# Tuning a nanobody against a SnoaL-like domain-containing protein

The target is a SnoaL-like domain-containing protein: MIFVTALSADSLVARLFRIVDDRSWGELATVFGEHAVYERPGYEPLEGIDRIRHFYMHERIIAPGSVHVVEHVTSGLEAAACWGRLQGTALDGKPLDEQFADTYVIKGGRISRRKTFFYRPAI

The starting nanobody, numbered sequentially along its chain: EVQLVESGGGLVQPGGSLTLSCAASGFTFSSYLMAWYRQAPGKKRELVAYIAVGGSTYYMKSVKGRFTISRDNAKNSVYLQMNSLRAEDTAVYYCAAANPRYGIRYWGQGTLVTVSS

The two are predicted to dock like this:
Amino acid sequence: MIFVTALSADSLVARLFRIVDDRSWGELATVFGEHAVYERPGYEPLEGIDRIRHFYMHERIIAPGSVHVVEHVTSGLEAAACWGRLQGTALDGKPLDEQFADTYVIKGGRISRRKTFFYRPAI
Amino acid sequence: EVQLVESGGGLVQPGGSLTLSCAASGFTFSSYLMAWYRQAPGKKRELVAYIAVGGSTYYMKSVKGRFTISRDNAKNSVYLQMNSLRAEDTAVYYCAAANPRYGIRYWGQGTLVTVSS
């Protein structure tokens, strides 16, 4: 008998941030669905896994070594949310410590929609 | 109103040079990371280079050593010196201003660079 262990929302979110922080772009399809939509400030909605991968590989501006510290994940059947901090050293050499929250719609064990919010407004 | 206005694009032969300029107004220029993006025909937009508030720079691998980004906060301007140009550098080049935490906040209209033998 073969058991397939479904990923919990906590495990899916942890995998997402590991992939992003480690820049393991080849693994993005393990957490994002093929037709996923990623919404984040500063960009149009990023539609589909190919568009999302292109954003991370070729468009994203972020300080090297920045990490997401997830403080809490909460989930229901088809949705999850988390909050935490993006930490590191900003590109101007000053400390980076920004509060964020994400909301997710989860379908078939993968993220079908991700939306990111930052506590501080864009300037 | 916020404006980012690119200039300096044009037709150039392979191996040639161009300097792109971007004049900014309507925001506190010295507080923003400034970037150049490009979009070649039929391709998605890609980051070419940026220069942070503190002066640190980034270049995509294919342009490192050939392109130099610089800024002049007194003139509210960012520049891209492009040397040793290749056919694959042909694209519309966009100036952008970014919040380092959120990504791009303002985009320019673009200037066309054509590298043709």

All structures and outcomes here are predictions; none comes from measurement.

## The binder's CDR loops, from target Y43 to K94

The first mutant is Y50→L/I104→S. In the starting design, our parent, Y50 in CDR2 rests against target I61 and L91, and I104 in CDR3 against target Y43. Versus the parent, predicted binding is far weaker. No reliable complex emerges. Both side chains shrink, so lost hydrophobic packing is a plausible cause, though neither change is tested alone.

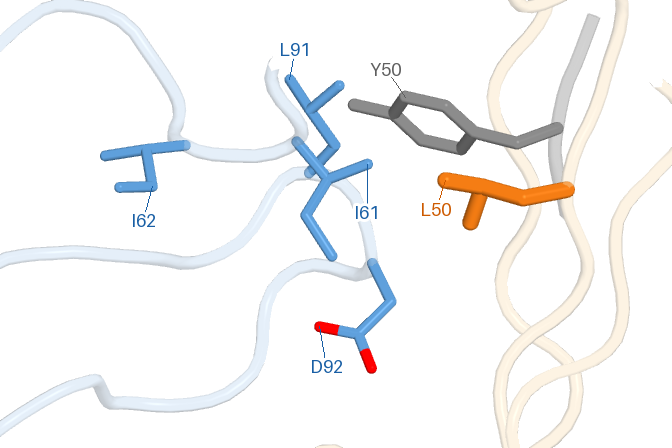
Y50→L beside target I61 and L91, with the old side chain gray, the new one orange and target residues blue. Here and below, any dashes link polar atoms that lie close in one sampled model; the text counts only contacts that most of the models share.

Let's talk about G54→Y/G103→D. Binder G54 grazes target D92, and G103 grazes target R40 and Y43. The pair hurts predicted binding. The nanobody docks differently, with D103 forming a salt bridge to target K94 and Y54 finding no lasting partner. A new salt bridge need not be a gain when the whole pose shifts.

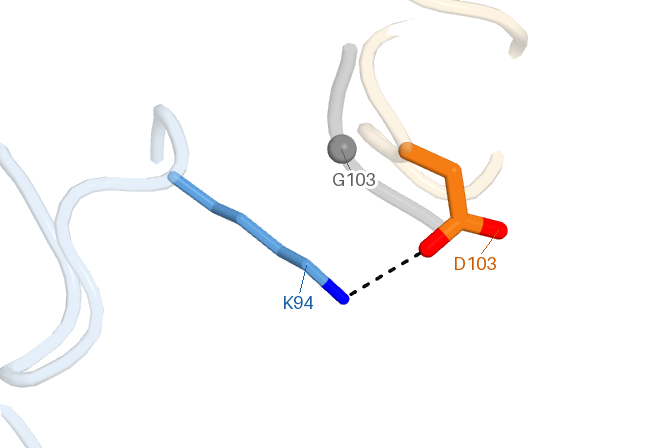
G103→D near target K94, with the parent overlaid on the mutant's pose.

R101→I/I104→P alters CDR3. Binder R101 lies against target L96 and forms a salt bridge with target E98, close to the target's positive R120; I104 meets target Y43. Once the changes are made, the modelled interaction is about as strong as before, and the parent stays. I101 contacts target L96, E98 and F118, and its backbone hydrogen-bonds to target R40. P104 still meets target Y43, while binder R45 loses its salt bridge to target E44. Gains and losses may roughly cancel.

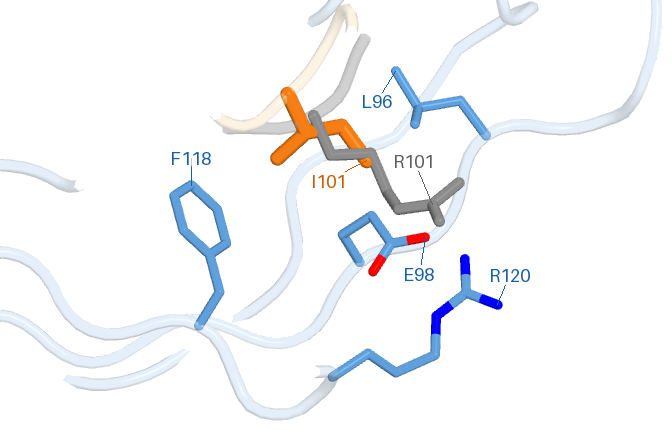
R101→I among target L96, E98, F118 and R120.

Next comes L33→V/A35→W/G103→E. In CDR1, L33 sits against target I61 and L91, and A35 brushes that same I61; G103 skims target R40 and Y43. The computed verdict is greatly weakened binding. With no dependable pose, the cause is uncertain, but a tryptophan may not fit where alanine sits.

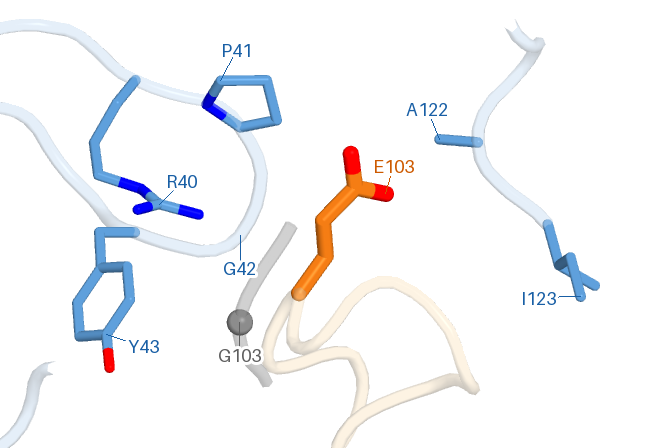
G103→E near target R40, P41, G42 and Y43.

A52→I enlarges a CDR2 residue that only just reaches target L91. When you put it into the binder, predicted affinity holds. The isoleucine settles against that leucine, a natural hydrophobic match, but the extra contact apparently adds little. The parent keeps A52.

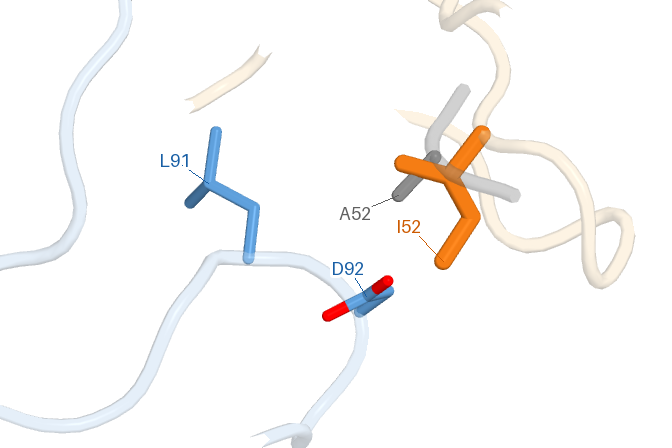
A52→I beside target L91 and D92.

Y50→E/N99→Q/Y106→W replaces the tyrosine lying on target I61 and L91, along with two CDR3 residues: N99 lightly touches target A122 and I123, and Y106 only the latter. Against the parent, binding is predicted to be much weaker. There is no trustworthy pose. A charge beside two hydrophobic side chains is a likely liability, although the other changes may contribute.

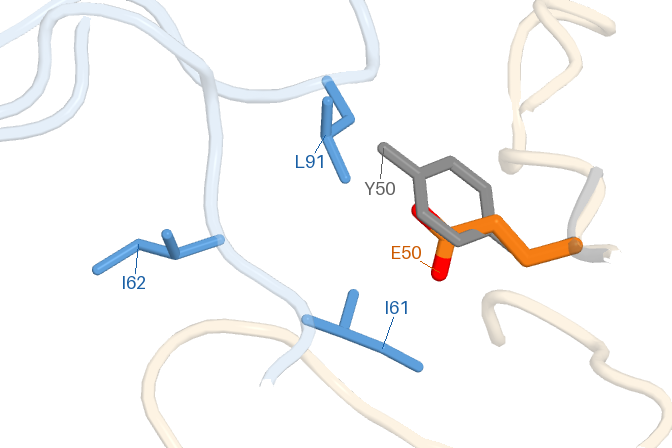
Y50→E near target I61, I62 and L91, with the mutant overlaid on the parent's pose.

Consider V53→I/N99→R. Binder V53 brushes target D92, while N99 sits at the edge of target A122 and I123. This pair badly hurts modelled binding. No convincing complex forms. One possibility is that the new arginine is repelled by target R120, though its effect cannot be separated from that of V53→I.

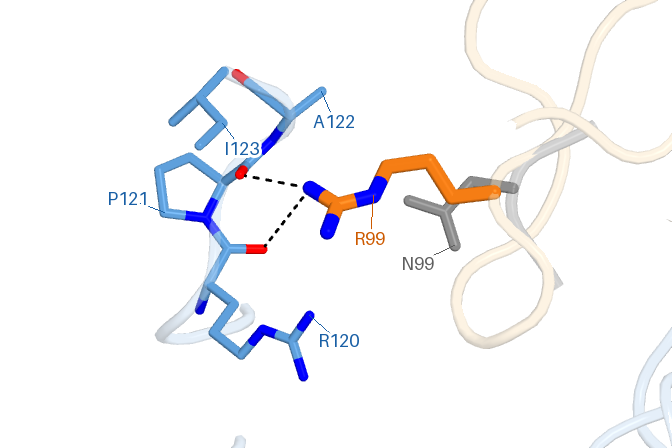
N99→R beside target R120, P121, A122 and I123.

## CDR3, CDR1 and the target's C-terminal stretch

R101→L/Y102→F/I104→Y changes the residues facing target L96 and E98 (R101) and target Y43 (I104). Between them, binder Y102 nestles among target P41, F118 and R120 to A122, hydrogen-bonding to target R40 and to the backbone of target R120. Once these changes are made, the predicted interaction is severely undermined. The mutant cannot be placed with confidence. Losing the tyrosine hydroxyl or crowding position 104 could be responsible.

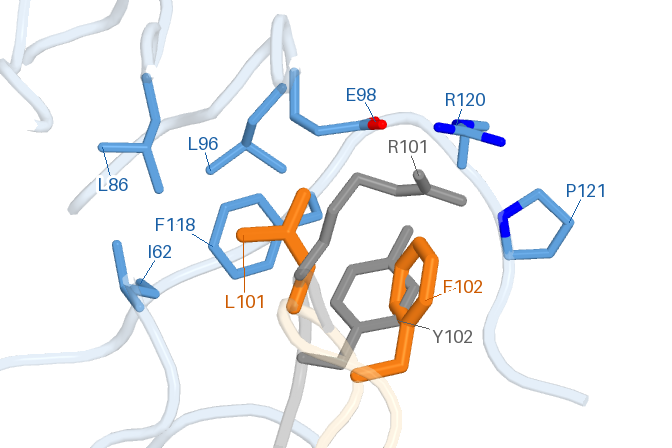
Y102→F and R101→L among target L96, E98, F118 and R120.

In M34→L/N99→D, the old M34 has no stable contact with the target, and N99 skims target A122 and I123. The computed call is improved binding, and this mutant becomes the parent. Neither new residue holds a steady contact, but binder V53 and P100 now lean on target D92. Direct contacts therefore don't explain the gain. The loops may settle differently, or aspartate may suit the positive surroundings of target R120.

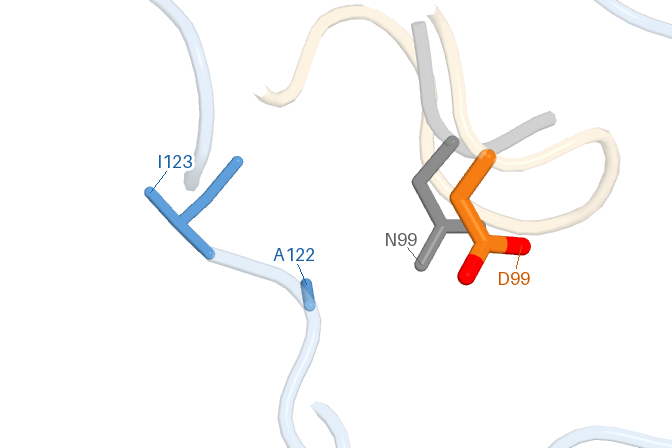
N99→D near target A122 and I123.

L33→Y swaps the leucine that rests on target I61 and L91. When you put tyrosine here, expected affinity falls sharply. No credible pose remains, and this single change accounts for the loss. The site probably fits leucine too snugly to accept a longer, rigid ring with a polar tip.

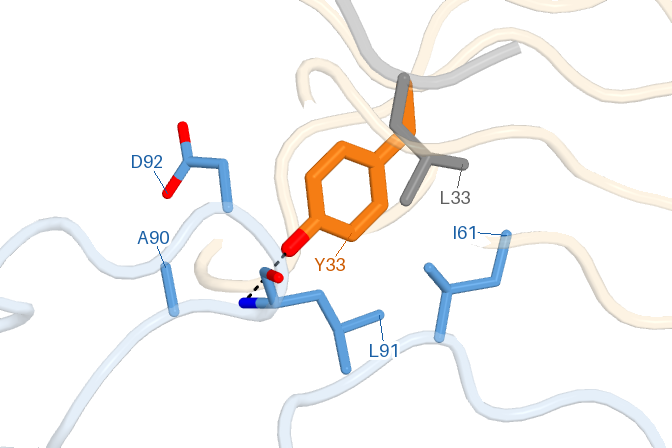
L33→Y beside target I61, A90, L91 and D92.

G103→L/I104→F/R105→N rewrites a run of CDR3. G103 grazes target R40 and I61, I104 lies on target Y43, and R105 rests against target A122 and hydrogen-bonds to its backbone. Compared with the parent, computed binding is far weaker. Without a reliable structure, added bulk and a lost hydrogen bond both remain possible causes.

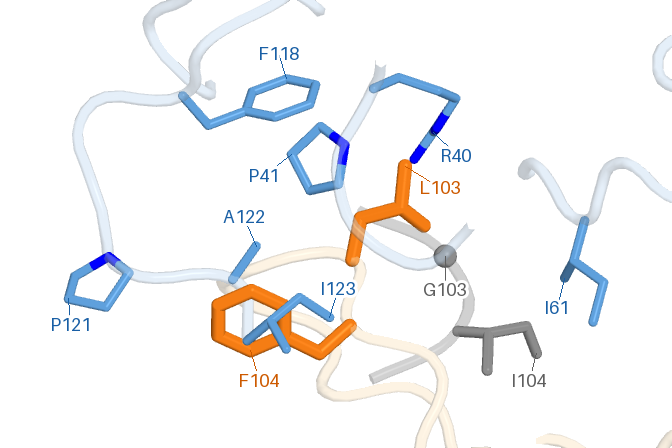
G103→L and I104→F near target R40, P41, I61 and F118, with the mutant overlaid on the parent's pose.

Let's look at L33→Y/Y50→W/Y102→D. Binder L33 and Y50 both cover target I61 and L91. Y102 contacts target E98, F118 and A122, with hydrogen bonds to the target's R40, E98 and R120 backbone. The trio does great harm to predicted binding. It yields no dependable complex. L33→Y alone is already very damaging in this parent, so we learn little about the other two changes.

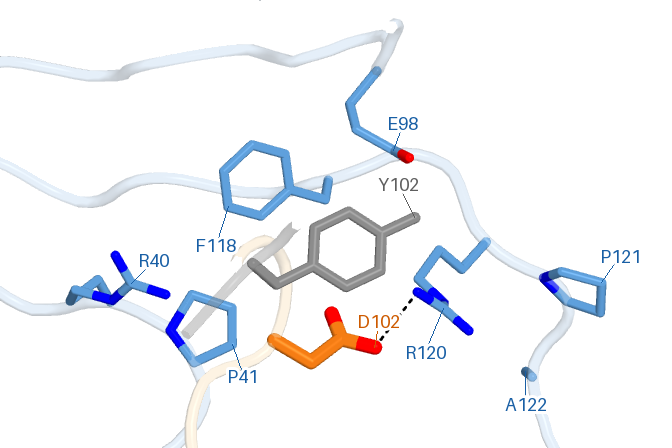
Y102→D among target R40, E98, F118 and R120.

## CDR2 and CDR3 along target L91 to E98

V53→Y replaces a valine that now presses on target D92. Once it is made, the modelled interaction is undermined. Y53 still meets that aspartate, but binder Y102 no longer packs against target E98. The larger ring may nudge the binder enough to loosen a different loop.

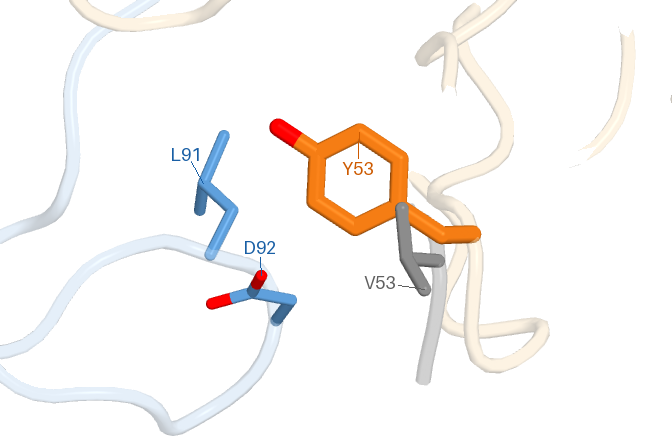
V53→Y beside target L91 and D92.

R101→G removes the side chain that lies on target L96 and pairs with target E98 near target R120. The predicted result is improved binding, and the change is carried forward. G101 only brushes target L86 and L96. Binder P100 eases off target D92, and Y102 gives up its contact with target A122 and its hydrogen bond to the target R120 backbone. These losses hardly explain a gain; relief of charge repulsion or a freer loop backbone may outweigh them. Isoleucine and leucine also removed the charge, without benefit, but came with other changes.

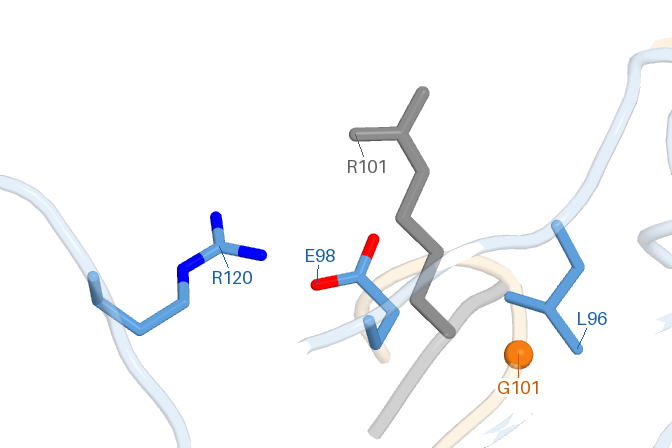
R101→G near target L96, E98 and R120.

V53→S/G54→S changes two neighbours of target D92, which V53 presses on and G54 barely reaches. When you put in both serines, predicted affinity holds, and the parent is retained. S53 keeps only a glancing contact, while S54 leans on target D92 and hydrogen-bonds to the backbone of target L91. It looks like an even trade.

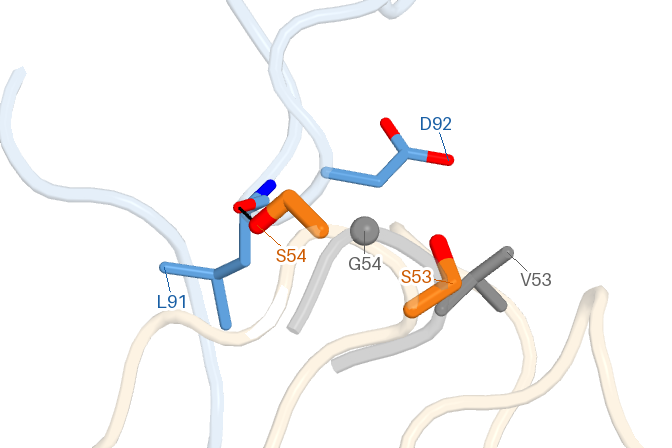
G54→S and V53→S beside target L91 and D92.

In A52→I/Y58→N, the parent's A52 by now sits against target L91, and its Y58 has no lasting target contact. Versus the parent, computed binding is weaker. I52 touches target L91 and D92 and N58 finds no steady partner, while binder L33 loses target L91. Since A52→I was neutral in an earlier parent, an indirect effect of Y58→N is plausible but unproven.

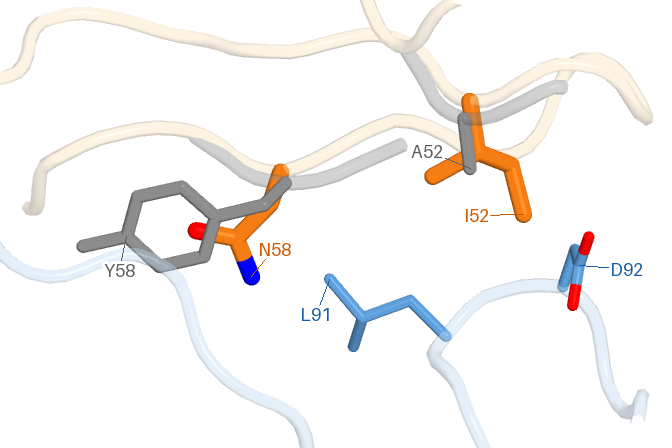
A52→I and Y58→N with target L91 and D92.

Now take A52→I/P100→G/G103→I. Binder A52 contacts target L91, P100 skims target D92 and L96, and G103 grazes target R40. The combination helps predicted binding and is kept. I52 stays on target L91, G100 makes a backbone-to-backbone hydrogen bond with that leucine, and I103 lies against target F118. Binder Y102 leaves target R40 and F118 for target I61, I62 and A63, while Y50 loses target L91. Trading proline for glycine may let CDR3 rearrange over this hydrophobic surface, but the credit belongs to the three changes together.

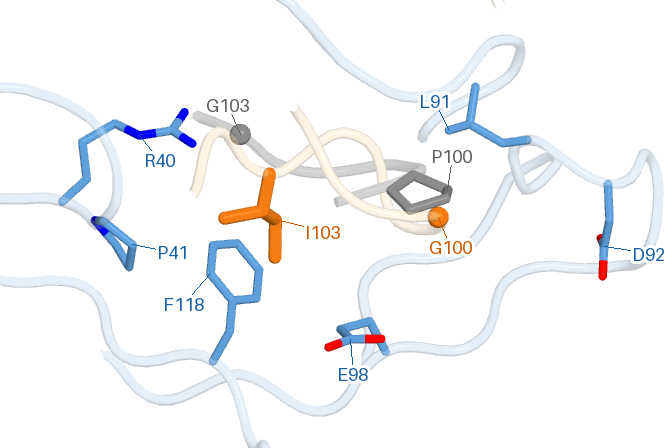
P100→G and G103→I near target R40, L91, D92 and F118.

## The whole interface

The best design carries M34→L/A52→I/N99→D/P100→G/R101→G/G103→I. It is predicted to bind far better than the starting nanobody, with a confidently modelled interface.

Its sequence is: EVQLVESGGGLVQPGGSLTLSCAASGFTFSSYLLAWYRQAPGKKRELVAYIIVGGSTYYMKSVKGRFTISRDNAKNSVYLQMNSLRAEDTAVYYCAAADGGYIIRYWGQGTLVTVSS

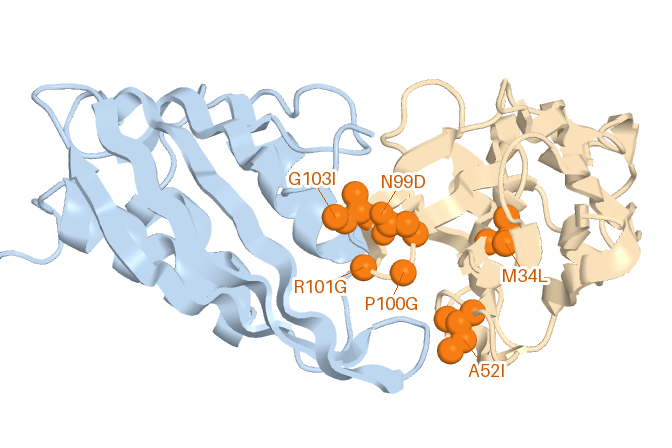
The final complex, with the target pale blue, the binder pale orange and side chains that differ from the start as orange spheres.

The predictions favor hydrophobic cover for target I61 and L91, supplied by binder L33, Y50, I52 and Y102. They also retain framework contacts that no mutant changes directly: binder Y37 and L47 on target E59 and I61, binder R45 in salt bridges with target E44 and E59, and binder W107 on target Y43.

In CDR3, they favor an acidic D99, which ends up paired with target R120, then glycines at 100 and 101, then a hydrophobic run in which I103 meets target F118 and I104 meets target Y43. Among the retained changes, only R101→G shows a predicted benefit on its own.

The predictions disfavor tyrosine at binder position 53 and, more strongly, at 33. On the weaker evidence of combined changes, they also argue against replacing binder Y50 or Y102, placing arginine at 99, or putting an acid at 103.